Designing a minibinder against a TRM10-type methyltransferase

The target is a SAM-dependent methyltransferase TRM10-type domain-containing protein from Thermoprotei, possibly represented here by a single domain. Its binding site includes a helix near the C-terminus, rich in isoleucine and glutamate, and a neighboring strand.

Target sequence: MNKKRGIKIIVENLEESISKWLYIEYKNLARLVGKENVLFTNIKGEYEYRCMKKITDNVFKESISSLTFKESRLIVLDPDACEPLKTTDFTGDTIVLIGGIMGDFPPKHRTRLEISSKIKNENFKEVIFRNLGSGQFPIDMAGLVALMVFNGTELEKIDIIYGLEIEVGKNNSIYLPYAYPLIEGKPAISEEEIEYLKKRIIEDEINLIINQG

Starting binder, 72 residues: MSVDIDDLVEKLLGAQKRLGQRFKGDPKSAKNLFRNLIRTVLRRMGVPESQVEATVDELIEAMKKKPGYRPQ

The two are predicted to dock like this:
């Protein structure tokens, strides 16, 4: 009797507060991979904890540093890793760890600096580090790519757009300098994120003008 | 805490440059977007609604006199 298991993803939250933008990506990650297949760790604020519980029951105040999965291989997604993620990396009980941090542009090494010190090798059967190629993926897109590889699609076969242009009106667009997998020819960014970003870019400029006074 | 006119003009010039790097579109659409941004700033600063459009025009004219302004 064969039994299929879904991917298992842990998101270690690395922001002190969870912005609306980050919350939208956490929500979309859970939708894409199944809310029962994602665990959010290091959710320390009471308000953030309650908000995250609306996404899934798998919300933990504790950091990954306090959690033990002795029977599991941990795959840490790290852009500075030497090896790309491969389908053969998913052997036995495997968990993918993603740092829950909004992508900087230009990129920073925050995943390596903030995650590697928290990983205790004795808490896992094995710990390996893998990159997702040359682009910087938002959190939900990193999870989707990991799911596609888990399901048997090699990373180099995934269609990825590097840099996303979002139309905001006639002859106007917003540029996001991140990597997005294409699903049926379309970037997998959620509609909710697109609508939020259309509002946010202008608001950020307004806040810079007003709050620097 | 008040922002003088010259300071506001400098902040708006910076915003115009950054928005031009991120927004792609025709010049009319870019102009309308930026004017709406200025309106919102003035309203939040407490400028009476009856004065908003005149103040927008005044700010844009002041910006045109600065060496960093990019004519449309």
């Amino acid at each position: 009797m064969n039994k299929k298991r879904g991917i298992k993803i842990i998101v270690e939250n690395l922001e002190e507060s969870i912005s609306k933008w980050l919350y939208i990506e956490y929500k979309n990650l859970a939708r894409l991979v199944g809310k029962e297949n994602v665990l959010f760790t290091n959710i320390k604020g009471e308000y953030e904890y309650r908000c995250m519980k609306k996404i899934t029951d798998n919300v933990f105040k504790e950091s990954i540093s306090s959690l033990t999965f002795k029977e599991s291989r941990l795959i840490v997604l790290d852009p500075d890793a030497c090896e790309p993620l491969k389908t053969t990396d998913f052997t036995g009980d495997t968990i993918v760890l993603i740092g829950g941090i909004m992508g900087d542009f230009p990129p920073k090494h925050r995943t390596r600096l903030e995650i590697s010190s928290k990983i205790k090798n004795e808490n896992f059967k094995e710990v390996i580090f893998r990159n997702l190629g040359s682009g910087q993926f938002p959190i939900d897109m990193a999870g989707l790519v990991a799911l596609m590889v888990f399901n048997g699609t090699e990373l180099e076969k995934i269609d990825i757009i590097y840099g996303l242009e979002i139309e905001v009106g006639k002859n106007n667009s917003i540029y996001l300098p991140y990597a997005y997998p294409l699903i049926e020819g379309k970037p997998a960014i959620s509609e909710e994120e697109i609508e939020y970003l259309k509002k946010r870019i202008i608001e950020d400029e307004i806040n810079l003008i007003i709050n620097q006074g | 805490m008040s922002v003088d006119i010259d300071d506001l003009v400098e902040k708006l010039l910076g915003a115009q440059k950054r928005l031009g790097q991120r927004f792609k579109g025709d010049p009319k659409s870019a102009k309308n977007l930026f004017r709406n941004l200025i309106r919102t700033v003035l309203r939040r600063m407490g400028v009476p609604e009856s004065q908003v459009e005149a103040t927008v025009d005044e700010l844009i004219e002041a910006m045109k006199k600065k060496p960093g302004y990019r004519p449309q």

All structures and binding outcomes described here are computed, and none comes from an experiment.

At the start, the binder's first helix sets Lys11, Arg18 and Leu19 against the target's C-terminal region. Phe23, in the following loop, lies between the target's helix and strand, and the binder's second helix covers target Ile202, Ile206, Ile209 and Ile210. Each new design is made from the best design so far and compared with it.

The first design puts asparagine in place of binder Arg44, a second-helix residue that forms a salt bridge with target Glu203 and rests on Ile206 and Ile210. It ranks worse. No reliable complex is predicted, but a short, neutral side chain cannot keep the salt bridge, which may explain the loss.

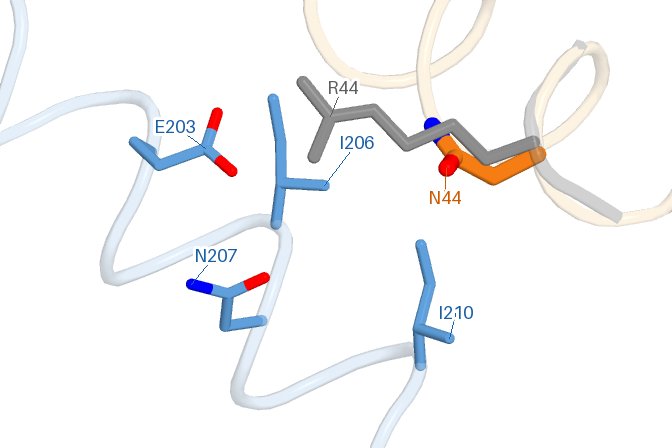
Asparagine (orange) in place of binder Arg44 (gray), with target Glu203, Ile206 and Ile210 (blue). In every panel, a dashed line is a polar contact in that particular model; the discussion ignores those that don't recur across predictions.

The next design combines asparagine in place of Arg44 with serine in place of Ala15 and isoleucine in place of Arg70. Ala15, in the first helix, grazes target Glu205 and Ile209, while loop residue Arg70 has no lasting contact. Predicted binding is weaker. The binder's placement is uncertain, and the added mutations evidently do not make up for the change at position 44.

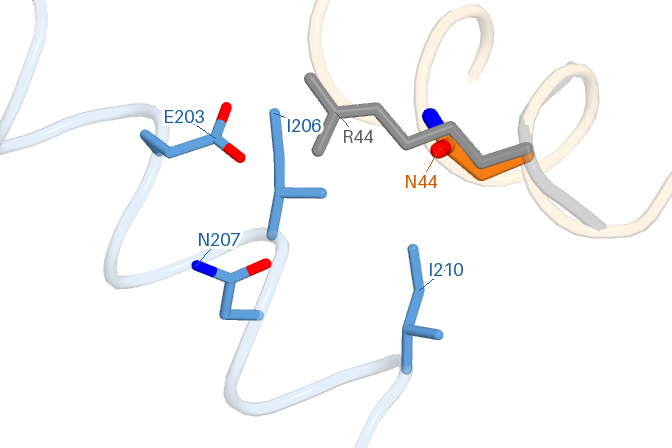
Asparagine in place of binder Arg44, near target Glu203, Ile206, Asn207 and Ile210.

Proline is then tried in place of Arg18, which reaches from the first helix to form a salt bridge with target Glu205. The mutation is computed to be unfavorable. No dependable structure emerges, although proline removes the charge and probably disturbs the helix, since it lacks a backbone amide hydrogen.

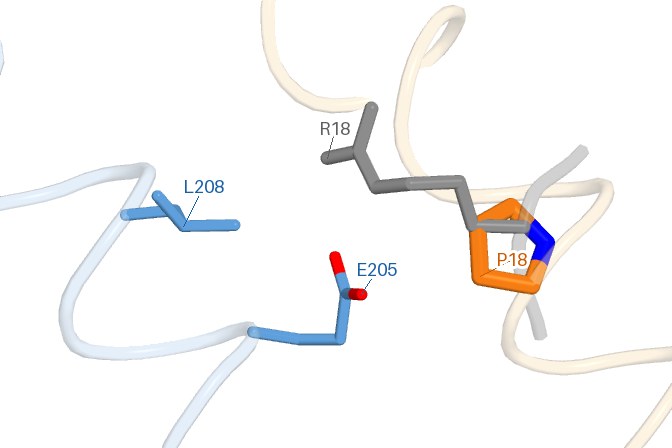
Proline in place of binder Arg18, with target Glu205 and Leu208.

Another design has glutamate in place of Lys11, lysine in place of Arg22 and arginine in place of Phe23. Lys11 hydrogen-bonds to the backbone of target Ile209 and Gln212. Arg22, ending the first helix, brushes the target's strand and Ile201, and Phe23 sits among target Val168, Ile174, Ile201 and Ile202. The combination is predicted to impair binding. Its contacts are unresolved, but a charge in the hydrophobic patch and the reversed charge at position 11 are both plausible causes.

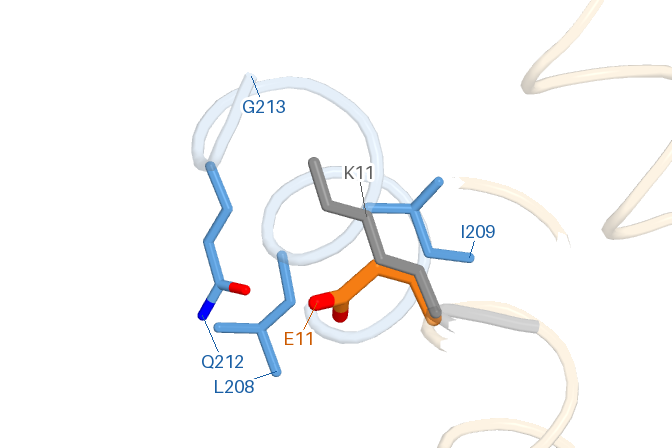
Glutamate in place of binder Lys11, with target Ile209 and Gln212.

Leucine in place of Arg44 again alters the residue that touches target Glu203, Ile206 and Ile210. This design ranks worse, and yields no trustworthy complex. Leucine and asparagine both give up the positive charge, suggesting that the salt bridge matters in the starting arrangement.

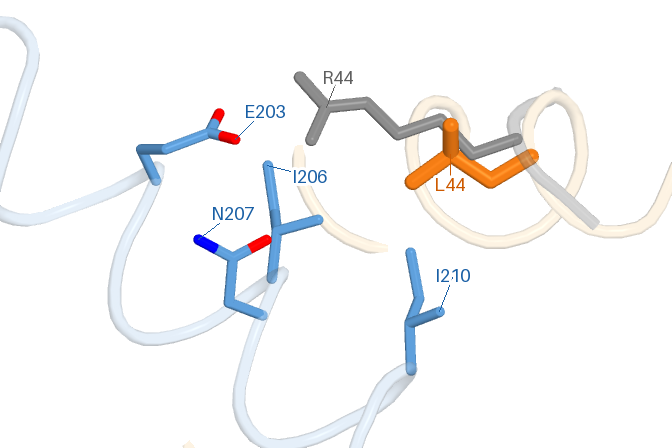
Leucine in place of binder Arg44, with target Glu203, Ile206 and Ile210.

Next comes serine in place of Arg22, whose contacts with target Ser173, Ile174, Tyr175 and Ile201 are only glancing. Predicted binding is far stronger, and this becomes the best design so far. The binder shifts, leaving Ser22 in light contact with target Ser19, Trp21 and Met102. Binder Phe23 and Lys24 now lie against target Trp21, and binder Ala15 against target Glu205, while binder Leu37 leaves target Ile206. Because serine itself touches so little, the gain probably comes from removing a bulky side chain and letting its neighbors settle differently.

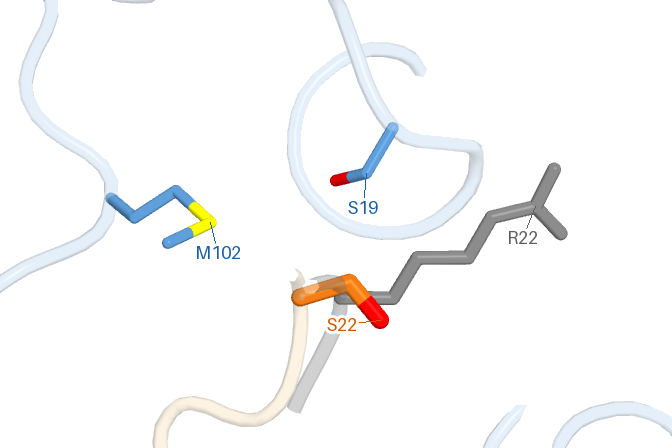
Serine in place of binder Arg22, with target Ser19 and Met102.

With Ser22 retained, the following design has serine in place of Ala15, leucine in place of Ala30 and asparagine in place of Arg44. Ala15 rests on target Glu205, Ala30 in the second helix has no steady partner, and Arg44 still pairs with target Glu203. The design ranks better, and all three mutations are kept. Ser15 hydrogen-bonds to target Glu205, and Asn44 touches target Ile210. Binder Arg18 moves its packing from target Glu205 to Leu208, binder Leu37 trades target Ile202 for Ile206 and Ile209, and binder Val41 loses target Ile206.

The hydrogen bond and repacking may outweigh the lost salt bridge, though no single mutation can be credited. Two of these mutations appeared earlier in an unfavorable design, so their value seems to depend on the shifted binder or on the accompanying mutation.

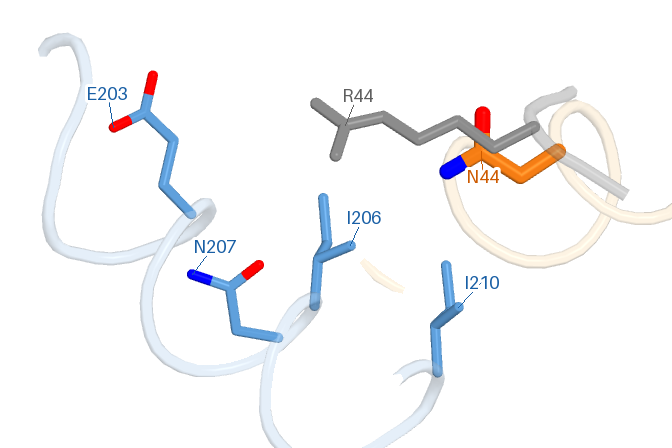
Asparagine in place of binder Arg44, beside target Glu203, Ile206 and Ile210.

A further design introduces alanine in place of Gly14, leucine in place of Thr40 and glutamate in place of Gly68. Thr40, in the second helix, touches target Ile206, and neither glycine makes a steady contact. The set is computed to be favorable and is carried forward. Leu40 spans target Ile202 and Ile206, while the other two positions stay out of the interface. Wider hydrophobic coverage is a likely reason, and Ala14 may stabilize the first helix, but these effects are not separated.

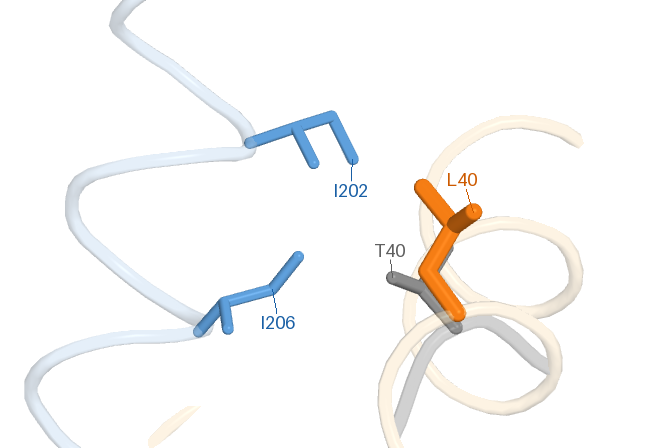
Leucine in place of binder Thr40, with target Ile202 and Ile206.

Methionine in place of Ser15 is now combined with glutamine in place of Arg18 and alanine in place of Pro27. Ser15 and Arg18 both engage target Glu205, and Pro27, at the start of the second helix, grazes target Phe105. The design ranks far worse. It cannot be placed reliably, but the loss of both the serine hydrogen bond and the salt bridge to Glu205 is a reasonable explanation.

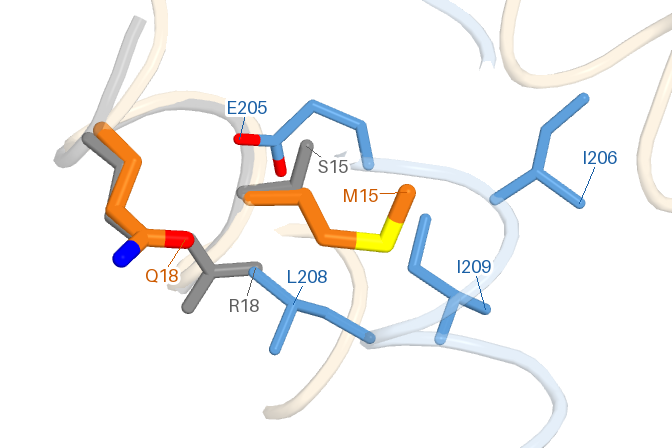
Methionine and glutamine in place of binder Ser15 and Arg18, with target Glu205, Leu208 and Ile209.

Within the first helix, another design puts arginine in place of Ser15, methionine in place of Leu19 and valine in place of Gln21. Ser15 contacts target Glu205 and Ile209, Leu19 lies on target Ile201 and Glu205, and Gln21 skims target Met102. Predicted binding is much weaker. With no clear structure, one can only infer that arginine may be too large for the space serine occupies, and the other mutations may contribute.

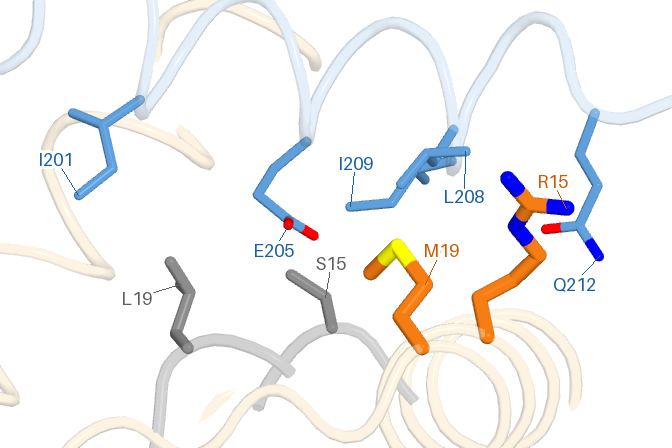
Arginine and methionine in place of binder Ser15 and Leu19, with target Ile201, Glu205 and Ile209.

The next design has valine in place of Ser15, histidine in place of Phe23 and arginine in place of Leu40. Ser15 bonds to target Glu205, Phe23 nestles among target Trp21, Ile174 and Ile201, and Leu40 covers target Ile202 and Ile206. These mutations are predicted to impair binding greatly. The new contacts are unknown, and each change is suspect: valine lacks the hydroxyl, while histidine and arginine bring polar groups to nonpolar surfaces.

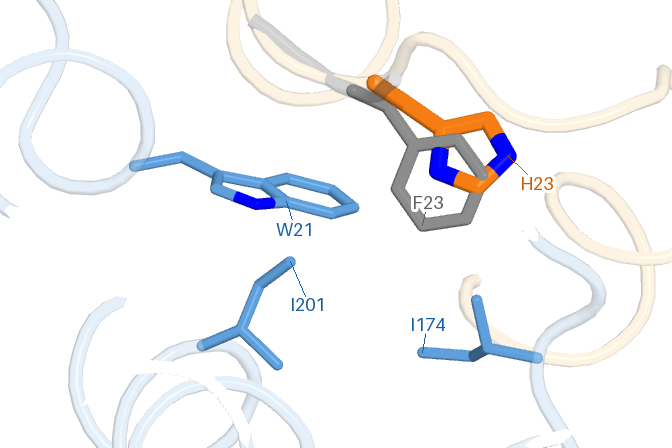
Histidine in place of binder Phe23, with target Trp21, Ile174 and Ile201.

Isoleucine is then tried in place of Lys24. This loop residue forms a salt bridge with target Glu25, lies along Trp21, Met102 and Tyr178, and makes a backbone hydrogen bond to Tyr178. The mutation is computed to be highly unfavorable. No convincing complex results, but the site probably needs both lysine's flexible hydrocarbon stem and its charged tip.

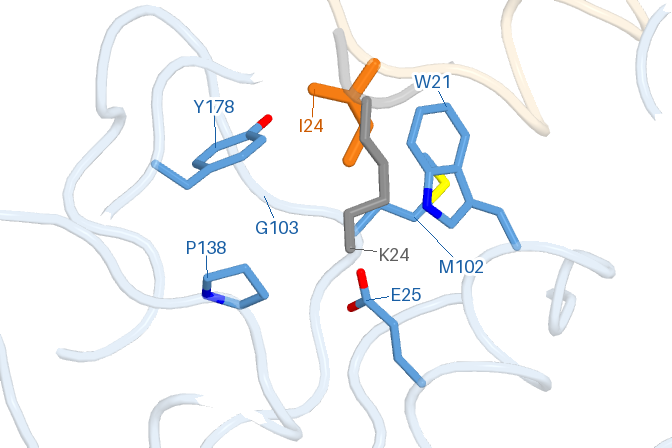
Isoleucine in place of binder Lys24, with target Trp21, Glu25, Met102 and Tyr178.

Methionine in place of Asn36 changes a second-helix residue that only just reaches target Asn172. Predicted binding is about the same, and the mutation is not kept. Met36 meets target Asn172 and Ile202, and binder Leu33 gains contact with target Ile174. The contacts do not explain why this extra packing brings no benefit.

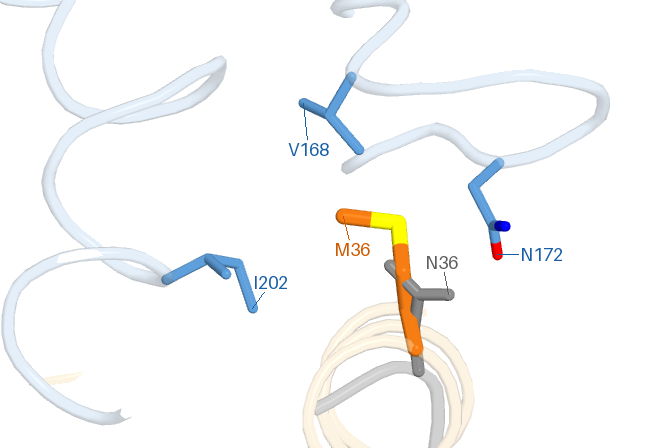
Methionine in place of binder Asn36, with target Val168, Asn172 and Ile202.

Another design puts tyrosine in place of Arg18, which pairs with target Glu205 and leans on Leu208. It ranks far worse, with no well-defined binding arrangement. Tyrosine fits a helix more readily than proline does, yet both are unfavorable here, pointing to the lost salt bridge as a shared cause.

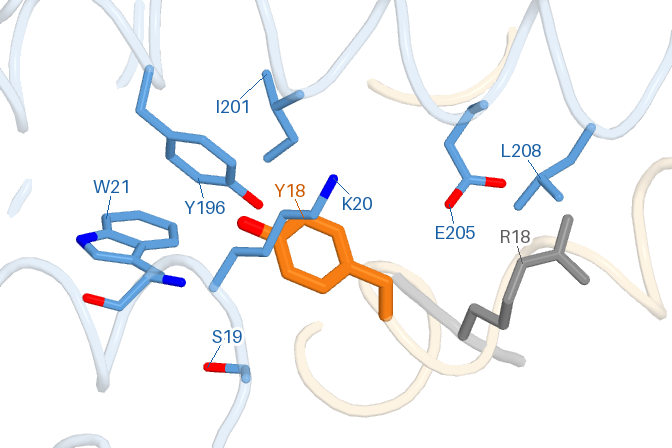
Tyrosine in place of binder Arg18, with target Trp21, Glu205 and Leu208.

Arginine in place of Ser22, threonine in place of Leu40 and arginine in place of Asn44 together restore three starting residues. Ser22 lightly touches target Ser19, Trp21 and Met102, Leu40 covers target Ile202 and Ile206, and Asn44 meets target Ile210. Predicted binding is far weaker. The binder shifts, and Arg22 rests on target Trp21 and makes a backbone hydrogen bond with Tyr175. Arg44 regains its salt bridge, while Thr40 reaches only target Ile206. Despite some added packing elsewhere, binder Lys11 loses its hydrogen bond to target Ile209, and binder Arg18 and Leu19 leave target Leu208 and Ile201, respectively. A less well seated first helix may be responsible, consistent with the earlier result at position 22, though all three mutations could contribute.

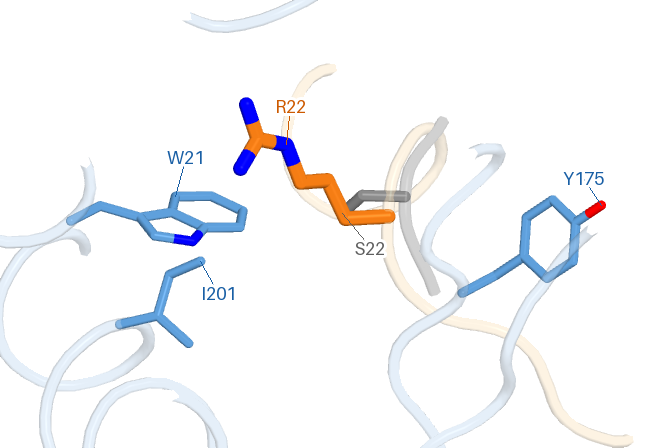
Arginine in place of binder Ser22, with target Trp21, Tyr175 and Ile201.

The best design overall carries Ala14, Ser15, Ser22, Leu30, Leu40, Asn44 and Glu68. It ranks far better than the start, and its interface is predicted with confidence.

Final sequence: MSVDIDDLVEKLLASQKRLGQSFKGDPKSLKNLFRNLIRLVLRNMGVPESQVEATVDELIEAMKKKPEYRPQ

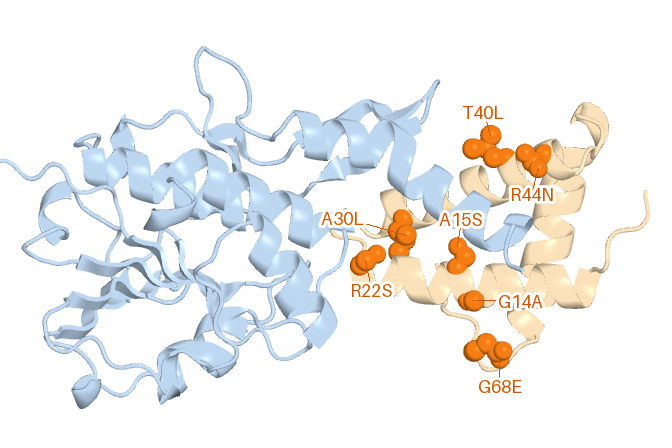
The final complex, with the target pale blue, the binder pale orange and side chains that differ from the start as orange spheres.

Against this target, the predictions favor hydrophobic coverage bordered by specific polar contacts. Binder Leu19, Leu33, Leu37, Leu40 and Val41 cover the isoleucines of the target helix, and aromatic Phe23 fits among target Trp21, Ile174 and Ile201. Long, positive side chains are favored at binder positions 18 and 24, facing target Glu205 and Glu25, along with a small hydrogen-bond donor at 15 and a small residue at 22. Binder Lys11 hydrogen-bonds to the backbone of target Ile209, and binder Asp26 and Ser29 to that of target Tyr175.

The clearest predictions, from single mutations, argue against giving up binder Arg18 or Lys24 and against arginine at 22. The combined mutations also suggest avoiding larger side chains at 15 and polar or charged ones at 23 and 40.